A binder at this site on phosphinothricin N-acetyltransferase faces a mixed chemical problem. Helices, strands and loops bring charged groups, aromatic rings and exposed backbone close together, and a nanobody has to displace water from this surface while offering suitable partners in return. All structures and effects on binding described here are inferred by computation, not measured.

The target sequence is: MPGTAEVQVRPGVEEDLKPLTDLYNHYVRETPITFDTEPFTPEERRPWLLSHPEDGPYRLRVATDAESQEILGYATSSPYRAKPAYATSVETTVYVAPGAGGRGIGSLLYASLFDALAAEDLHRAYAGIAQPNEASARLHARFGFRHVGTYREVGRKFGRYWDVAWYERPL

The starting nanobody is: QLQLVESGGGLVQAGGSLRLSCTASGSVDSWGWFRQGPGKEREFVAVIFALTGRTYYVDSVKGRFTISRDNAKNTLYLQMNSLKSEDTAVYYCAAVVRGFGAETLYWGKGTRVTVSS

Co-folded model of the target and the binder:
């Protein structure tokens, strides 16, 4: 059976803390994809890991190479805001490991994430995408997101200003 | 900038109790406590998530420590009972604020807890 045994997508677990922190720190140091500017220790990211339990609207899906168990990427849903009126809205994110691009990892992660969210009491998902990033835009369009608007020069990193395009989809 | 101000640290005998407090200057998505013992790295102790109210603890403190909050005072507490010498550390309040595709982590200055035998 071709292809499907090469990548597994599963819930995140305690043992993923260090490799997921390392993956996130790559994006912190090297890209405007996140506006965090200082890398984290694994212990500093533990609350982030714990904020994505196995059940409920806030999930963590991890893609691994089936043979080596290397982390290839992850996707999350997280609260949009910490007020009760926003409880039916989530923000989604997806990060693909450096060197794992072009393998459809983002699609596998989002397929798994949105399948897990289908039974939850949710109404909208939102995603902010630092520009330029055509690969991310194509992925979000494939999963039913539509462009809402672009915040011009909303973040500053690496001595320049970056736009963020916002996308939404029904859940 | 979010500010976090801790209080409540001190010297206590083993078996005793202390309550730590942390007042935040604004809204947070989660907040909790970390600690750094002598010669050790900073480690997670406990967290409470603002929206869900869920709490989590490191195994070594379960049943002895209780994290709680007072939303009206925007204050986080850590009730520490049955203290052991191994609990000696600087305790830091930490909070996460989410926005615009990022999570910003803020730290307090820390409050020292010393547990003597």
């Amino acid at each position: 059976m071709p292809g499907t045994a090469e990548v597994q997508v599963r819930p995140g677990v305690e043992e993923d803390l260090k490799p997921l922190t390392d993956l996130y720190n790559h994006y912190v140091r090297e890209t405007p994809i996140t506006f965090d500017t200082e890398p984290f220790t694994p212990e500093e990211r533990r609350p982030w890991l714990l904020s994505h339990p196995e059940d409920g609207p806030y999930r963590l899906r991890v893609a691994t190479d089936a043979e080596s168990q290397e982390i290839l990427g992850y996707a999350t849903s997280s609260p949009y805001r910490a007020k009760p009126a926003y409880a039916t809205s989530v923000e989604t994110t997806v990060y693909v490991a450096p060197g794992a691009g072009g393998r459809g990892i983002g699609s596998l992660l989002y397929a798994s994430l949105f399948d897990a969210l289908a039974a939850e009491d949710l109404h909208r998902a939102y995603a902010g995408i630092a520009q330029p990033n055509e690969a991310s835009a194509r992925l979000h369009a494939r999963f039913g997101f539509r462009h809402v608007g672009t915040y011009r020069e909303v973040g500053r990193k690496f001595g320049r200003y970056w736009d963020v395009a916002w996308y939404e989809r029904p859940l | 900038q979010l500010q976090l101000v801790e209080s409540g640290g001190g010297l206590v005998q083993a078996g005793g109790s202390l309550r730590l407090s942390c007042t935040a200057s604004g809204s947070v998505d989660s907040w909790g406590w970390f600690r750094q013992g002598p010669g050790k790295e900073r480690e997670f102790v406990a967290v409470i998530f603002a929206l869900t109210g869920r709490t989590y603890y490191v195994d070594s403190v379960k049943g002895r420590f209780t994290i709680s909050r007072d939303n009206a005072k925007n204050t986080l507490y850590l009730q520490m009972n049955s203290l052991k010498s191994e609990d000696t550390a600087v305790y830091y309040c930490a909070a996460v604020v989410r926005g615009f595709g990022a999570e910003t982590l803020y730290w307090g200055k820390g409050t020292r807890v010393t547990v003597s035998s």

Residues are numbered sequentially along each chain, without an antibody numbering scheme. Each round changes the running best, initially the starting nanobody, and is judged against it.

What happens with Glu103Tyr, which replaces a binder glutamate that only grazes the target's Asp36, Arg45 and Trp48? The predicted effect is large and positive, and the variant becomes the running best. Tyr103 lies against target Trp48 and hydrogen-bonds to that residue's backbone, while its own backbone bonds to Asp36. The gain plausibly comes from removing a negative charge near Asp36 and supplying a side chain able to cover Trp48.

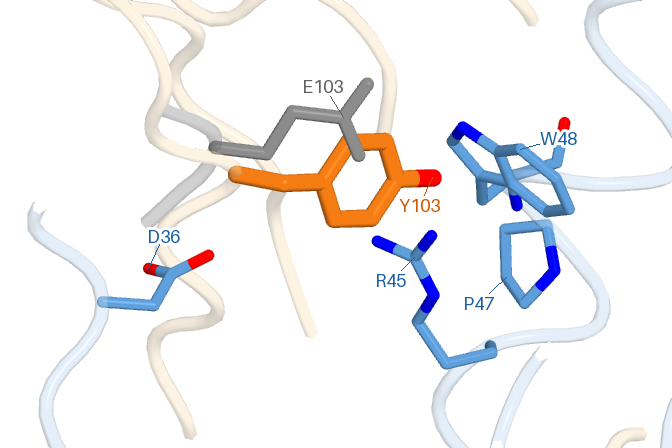
Glu103Tyr is shown with the old side chain in gray, the new one in orange, and target Asp36, Arg45, Pro47 and Trp48 in blue. In every panel, a dashed line is a polar contact in that particular model; the description keeps to bonds found in a majority of the models.

Binder Gly101 makes backbone hydrogen bonds to target Tyr24 and Thr34, so how does Gly101Leu fare? It is predicted to bind better and is carried forward. Leu101 keeps the bond to Thr34, gives up the one to Tyr24 and pairs its backbone with that of target Phe35. It also nestles among Phe35, Gly128, Ala130 and Val164, which suggests that it fills a nonpolar hollow that glycine cannot occupy.

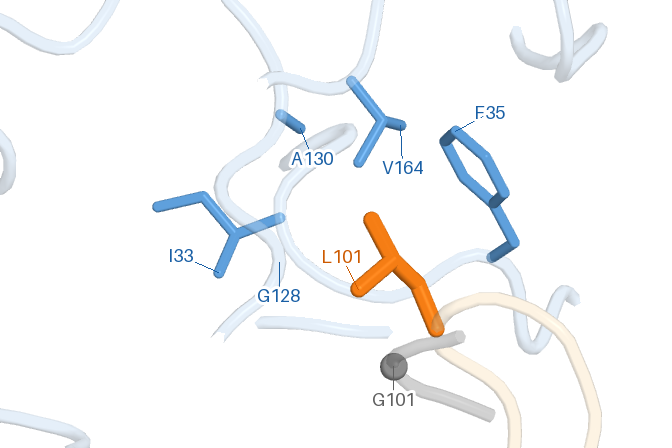
Gly101Leu is shown among target Ile33, Phe35, Gly128, Ala130 and Val164.

What does Tyr103Arg do, now that the binder's tyrosine rests against target Phe40, Arg45 and Trp48? The prediction is essentially unchanged, and tyrosine stays. Arg103 retains only the backbone bond to target Asp36, while binder Leu51 and Ala102 gain contacts with target Tyr58 and Asp36, respectively. These may compensate, but in any case an aromatic ring does not appear essential here.

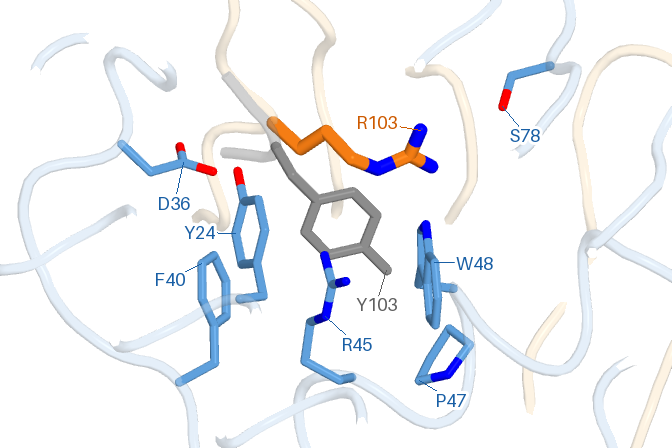
Tyr103Arg is shown with target residues including Asp36, Phe40, Arg45 and Trp48.

How does Phe49Leu + Phe100Val compare, when binder Phe49 covers target Pro47, Leu50 and Ser51, and binder Phe100 meets target Phe35, Tyr151, Val154, Val164 and Trp166? The pair comes out far behind in the prediction and is dropped. Leu49 reaches only Ser51, and Val100 only Phe35 and Val164. Reduced nonpolar coverage is the likely cause, although the cost cannot be divided between the two changes.

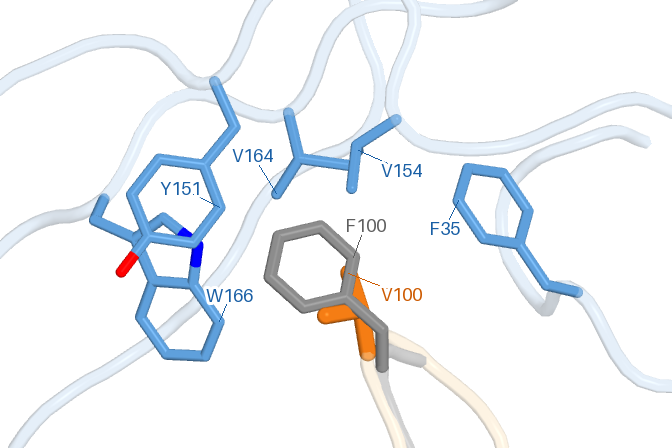
Phe100Val is shown beside target Phe35, Tyr151, Val154, Val164 and Trp166.

What follows from Tyr103Val, again replacing the ring that lies on target Phe40, Arg45 and Trp48? This variant is predicted to bind far worse, so tyrosine remains. Val103 holds only the backbone bond to target Asp36. The same is true of arginine, so contacts alone do not explain the difference. A short side chain that branches next to the backbone may suit this loop less well than a long one.

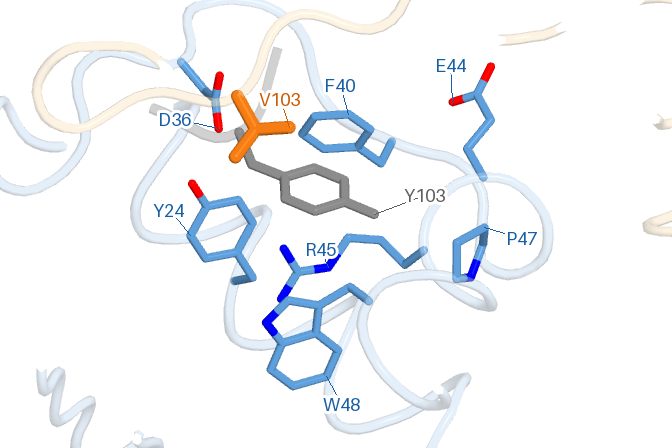
Tyr103Val is shown with target residues including Asp36, Phe40, Glu44, Arg45 and Trp48.

Where does Arg98Lys + Phe100Ile land, given that binder Arg98 forms a salt bridge with target Glu91 and bonds to the Pro79 backbone, while binder Phe100 occupies the patch around target Tyr151? It comes out ahead in the prediction, and both changes are kept. Lys98 preserves arginine's interactions and adds a hydrogen bond to target Ser78. Ile100 still touches target Phe35, Tyr151, Val164 and Trp166. Either the added bond or the fit of isoleucine could be responsible.

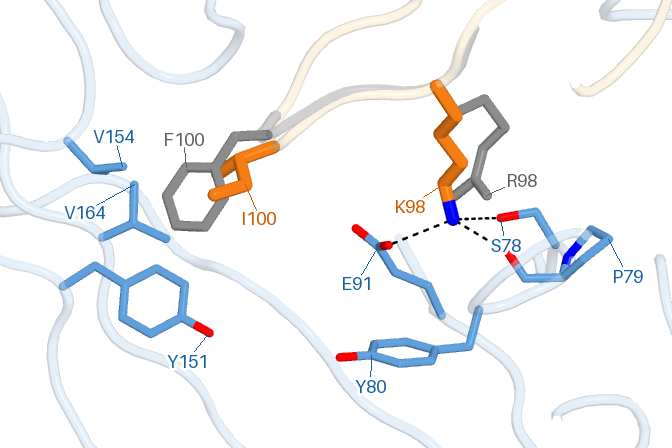
Arg98Lys + Phe100Ile is shown with target residues including Ser78, Pro79, Glu91, Tyr151 and Val164.

What is the effect of Asp29Phe + Ile100Trp, where the binder's aspartate just brushes target Ala82 and its isoleucine meets target Phe35, Tyr151, Val164 and Trp166? The predicted effect is negative, and neither change is kept. Phe29 finds target Pro79, while Trp100 gains Val154 but loses Phe35 and Val164. Binder Tyr103 also loses its bond to the target's Trp48 backbone. The bulky indole may displace the loop, though Phe29 could share the blame.

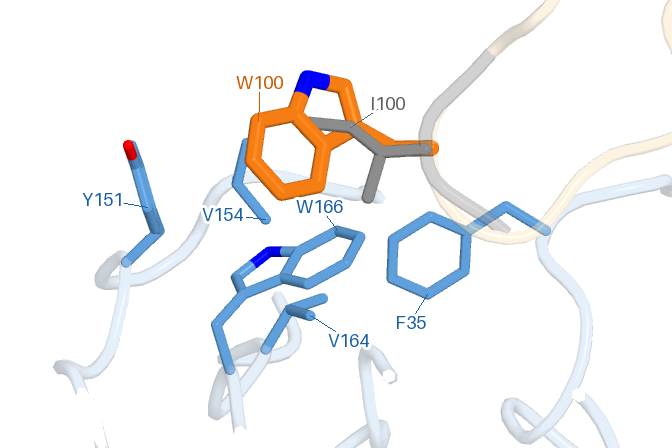
Ile100Trp is shown beside target Phe35, Tyr151, Val154, Val164 and Trp166.

How about Phe49Met + Ile100Asn, which replaces the ring on target Pro47, Leu50 and Ser51 along with that same isoleucine? The design is predicted to bind worse and is set aside. Met49 no longer reaches Pro47, and Asn100 touches only target Trp166. A polar amide is probably a poor partner for this greasy patch, but the loss at binder position 49 may matter too.

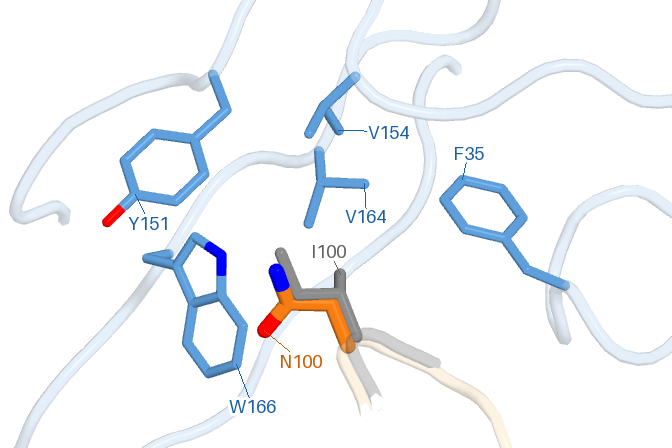
Ile100Asn is shown with target Phe35, Tyr151, Val154, Val164 and Trp166.

Binder Thr52 touches target Tyr58, and binder Arg54 leans on target Pro53 and forms a salt bridge with Asp55, so what does Thr52Ser + Arg54Ala do? The prediction stays about level, leaving the running best in place. Neither new residue keeps a lasting contact with the target. The lost interactions seem to contribute little, as is common for salt bridges that compete with water.

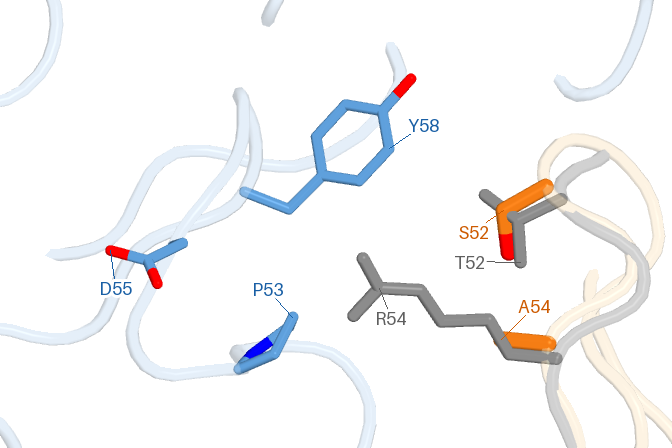
Thr52Ser + Arg54Ala is shown near target Pro53, Asp55 and Tyr58.

What comes of Phe49Trp alone, at the binder's contact with target Pro47, Leu50 and Ser51? It falls behind in the prediction, and phenylalanine is retained. Trp49 touches the same residues, so its own contacts do not explain the result. Nearby, binder Thr52 leaves target Tyr58 and binder Arg54 bonds to the backbone of target Leu50, hinting that the larger ring alters how this face is seated.

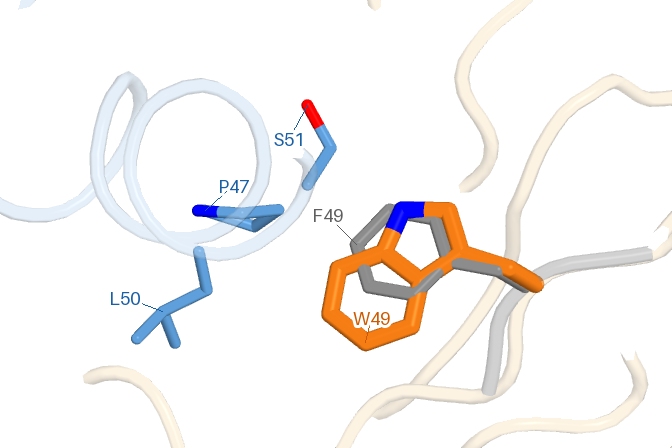
Phe49Trp is shown against target Pro47, Leu50 and Ser51.

How does Ala102Gly + Tyr103Pro fare, with binder Ala102 against target Phe35, and binder Tyr103 touching target Phe40 and Trp48 and bonding to Asp36? The predicted effect is negative, so the pair is discarded. Gly102 only skims target Tyr24 and Thr34, and Pro103 only Tyr24 and Asp36. Proline has no backbone NH to donate, which may explain the missing Asp36 bond, and glycine may loosen the loop. Their separate effects are unknown.

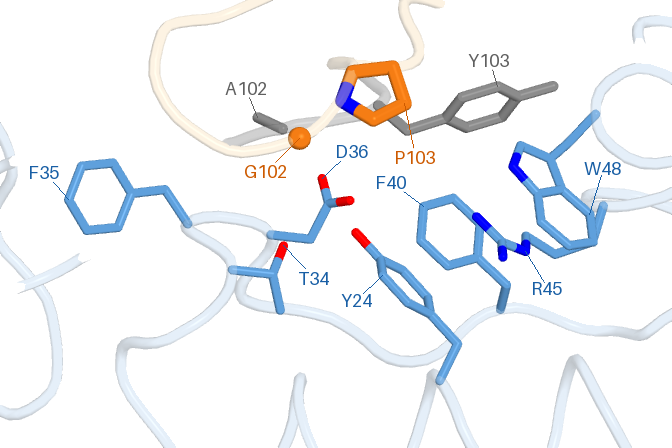
Ala102Gly + Tyr103Pro is shown with target residues including Tyr24, Thr34, Phe35, Asp36 and Trp48.

What does Leu105Ile do where the binder's leucine rests on target Glu44? It makes no appreciable difference to the prediction and is not adopted in this round. Ile105 touches target Phe40 as well as Glu44, but binder Tyr103 loses its own Phe40 contact and its bond to the Trp48 backbone. The gain and losses may cancel.

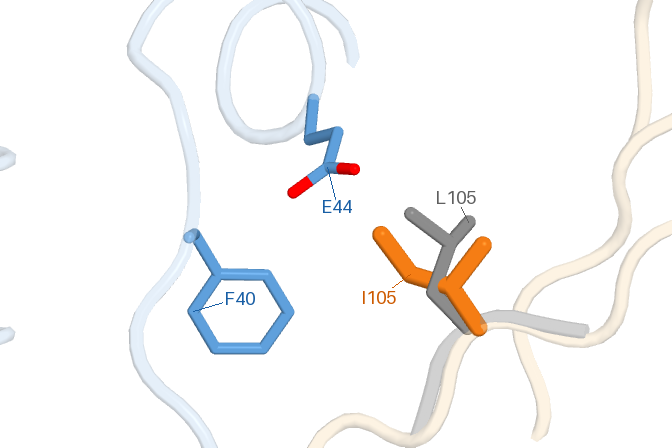
Leu105Ile is shown beside target Phe40 and Glu44.

And what of Val28Tyr + Leu105Ile, which pairs that change beside target Glu44 with the replacement of a valine that scarcely reaches target Ala82? This combination is predicted to bind better and becomes the running best. Ile105 again meets Phe40 and Glu44, while Tyr28 still only brushes Ala82. Since Leu105Ile alone is neutral, the benefit appears to need Tyr28, by itself or in combination, but the contacts do not reveal why.

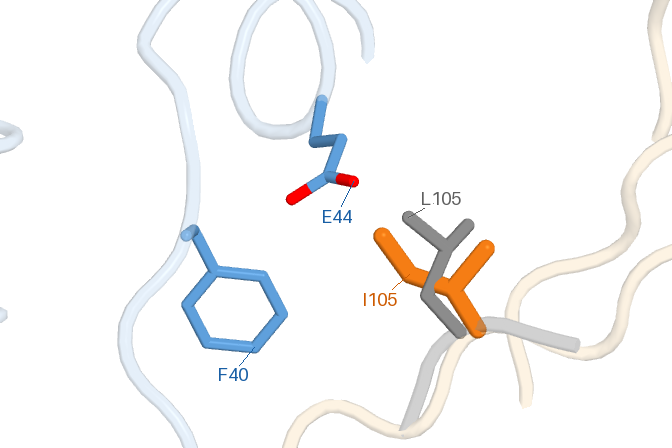
The Leu105Ile change of this pair is shown with target Phe40 and Glu44.

What happens with Trp31Ile + Lys98Ser, given that binder Trp31 has no persistent target partner and binder Lys98 engages target Glu91 and the Pro79 backbone? Predicted binding is about the same, and the running best stands. Neither Ile31 nor Ser98 holds on to the target. The Glu91 salt bridge therefore looks dispensable, unless the change at position 31 masks its loss.

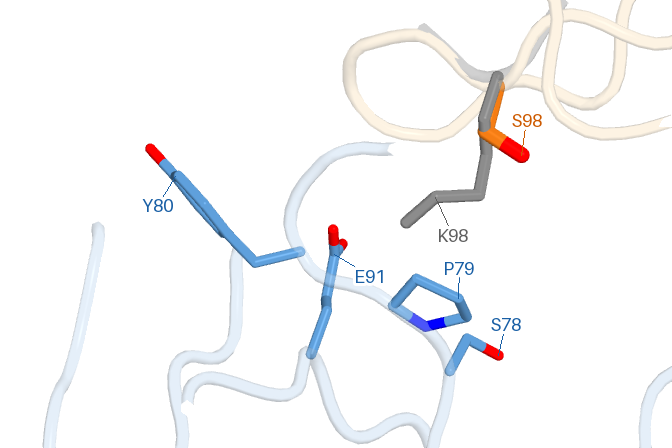
Lys98Ser is shown near target Ser78, Pro79, Tyr80 and Glu91.

Where does Leu51Val + Tyr103Arg fall, when binder Leu51 lies along target Pro79, Ala82, Lys83 and Pro84, and binder Tyr103 covers target Phe40, Arg45 and Trp48? It roughly ties in the prediction and is not carried forward. Val51 keeps Pro79 and Ala82 and trades the others for target Tyr58. Arg103 maintains the backbone bond to target Asp36 and lies against Trp48, consistent with a long side chain standing in for tyrosine.

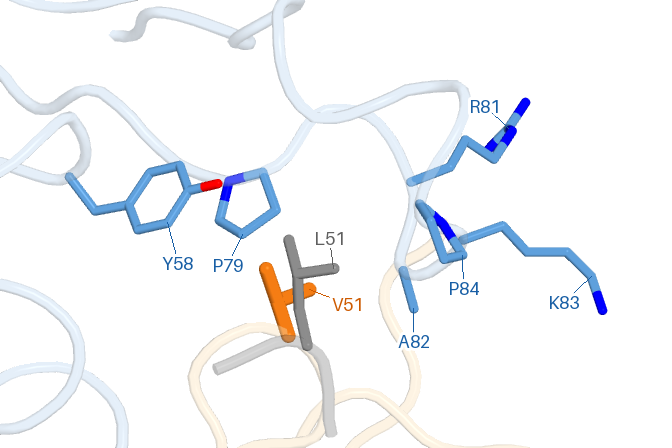
Leu51Val is shown with target Tyr58, Pro79, Arg81, Ala82, Lys83 and Pro84.

How does Arg54His + Lys98Ile compare, with binder Arg54 now only glancing off target Pro53 and Asp55, and binder Lys98 still bonded to target Pro79 and Glu91? The predicted effect is neutral, so both existing residues stay. His54 and Ile98 make no sustained target contacts. This adds to the impression that neither position needs its positive charge.

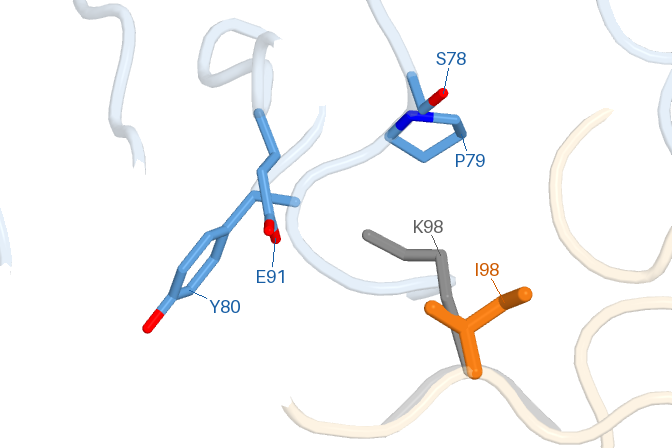
Lys98Ile is shown near target Ser78, Pro79, Tyr80 and Glu91.

What results from Gly99Arg, at a binder glycine with no regular contact with the target? The variant is predicted to bind about as well, and glycine is kept. Arg99 finds no stable partner either, so its side chain probably remains in solvent.

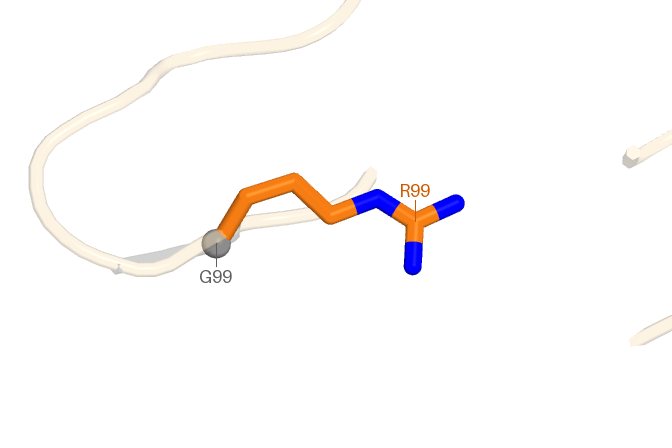
Gly99Arg is shown with no target residue close enough to be drawn.

What does Thr104Arg do where the binder's threonine lightly touches target Asp36? The prediction hardly moves, and the running best is unchanged. Arg104 makes similarly marginal contact and forms no salt bridge. Opposite charges presumably need a suitable geometry as well as proximity to contribute.

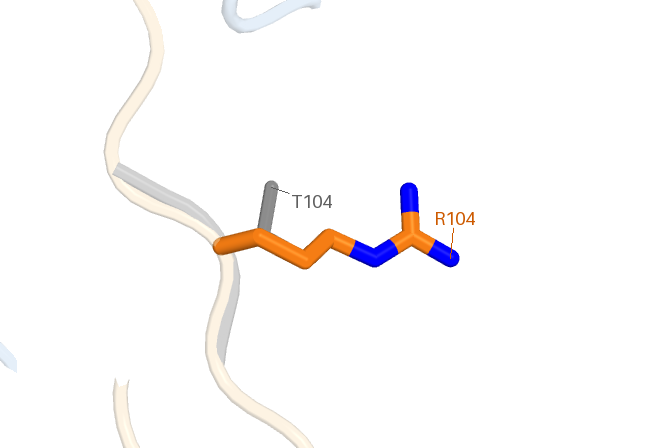
Thr104Arg is shown without target residues, none being near enough to draw.

The best design overall is the one from round 13, which carries Val28Tyr + Arg98Lys + Phe100Ile + Gly101Leu + Glu103Tyr + Leu105Ile. It is predicted to bind far better than the start, and its interface is modelled with confidence.

Its sequence is: QLQLVESGGGLVQAGGSLRLSCTASGSYDSWGWFRQGPGKEREFVAVIFALTGRTYYVDSVKGRFTISRDNAKNTLYLQMNSLKSEDTAVYYCAAVVKGILAYTIYWGKGTRVTVSS

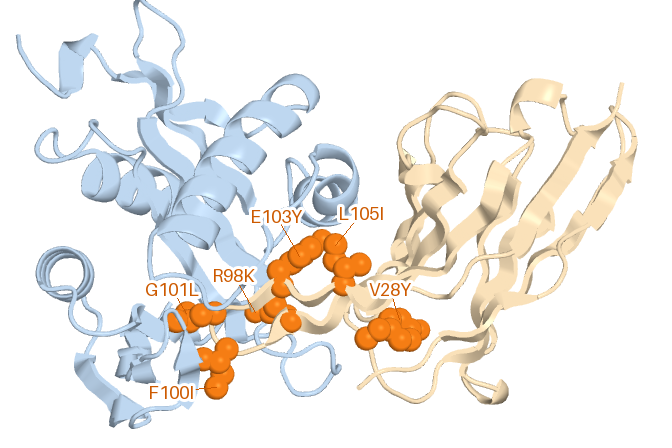
The whole final complex is shown with the target in pale blue, the binder in pale orange and the side chains that differ from the start as orange spheres.

Against this target, the predictions favor a binder loop that combines nonpolar packing with backbone hydrogen bonds. The clearest evidence is at binder positions 101 and 103. Leucine at 101 fills the space by target Phe35, Gly128, Ala130 and Val164 while its backbone bonds to Thr34 and Phe35. Position 103 does best with a large, non-acidic side chain near target Trp48, either tyrosine or arginine, and a backbone free to bond to Asp36. At binder position 100, isoleucine or phenylalanine suits the patch around target Tyr151 and Trp166, although that evidence comes entirely from paired changes.

Along the target's helical stretch from Glu43 to Ser51, the predictions favor phenylalanine at binder position 49. Binder Phe34, Phe44, Tyr56 and Trp107 also cover this stretch but are never varied, and position 105 accepts leucine or isoleucine. Tyrosine at 28 is favored alongside Ile105, for reasons that remain unclear.

The choices to avoid in the binder are glutamate or valine at 103, glycine at 101 and tryptophan at 49. Paired changes also cast doubt on leucine or methionine at 49, on valine, asparagine or tryptophan at 100, on phenylalanine at 29, and on glycine at 102 with proline at 103. Salt bridges from 54 and 98, and added arginines at 99 and 104, appear to offer little, so the predictions put well-fitted side chains and satisfied backbone groups ahead of extra charge.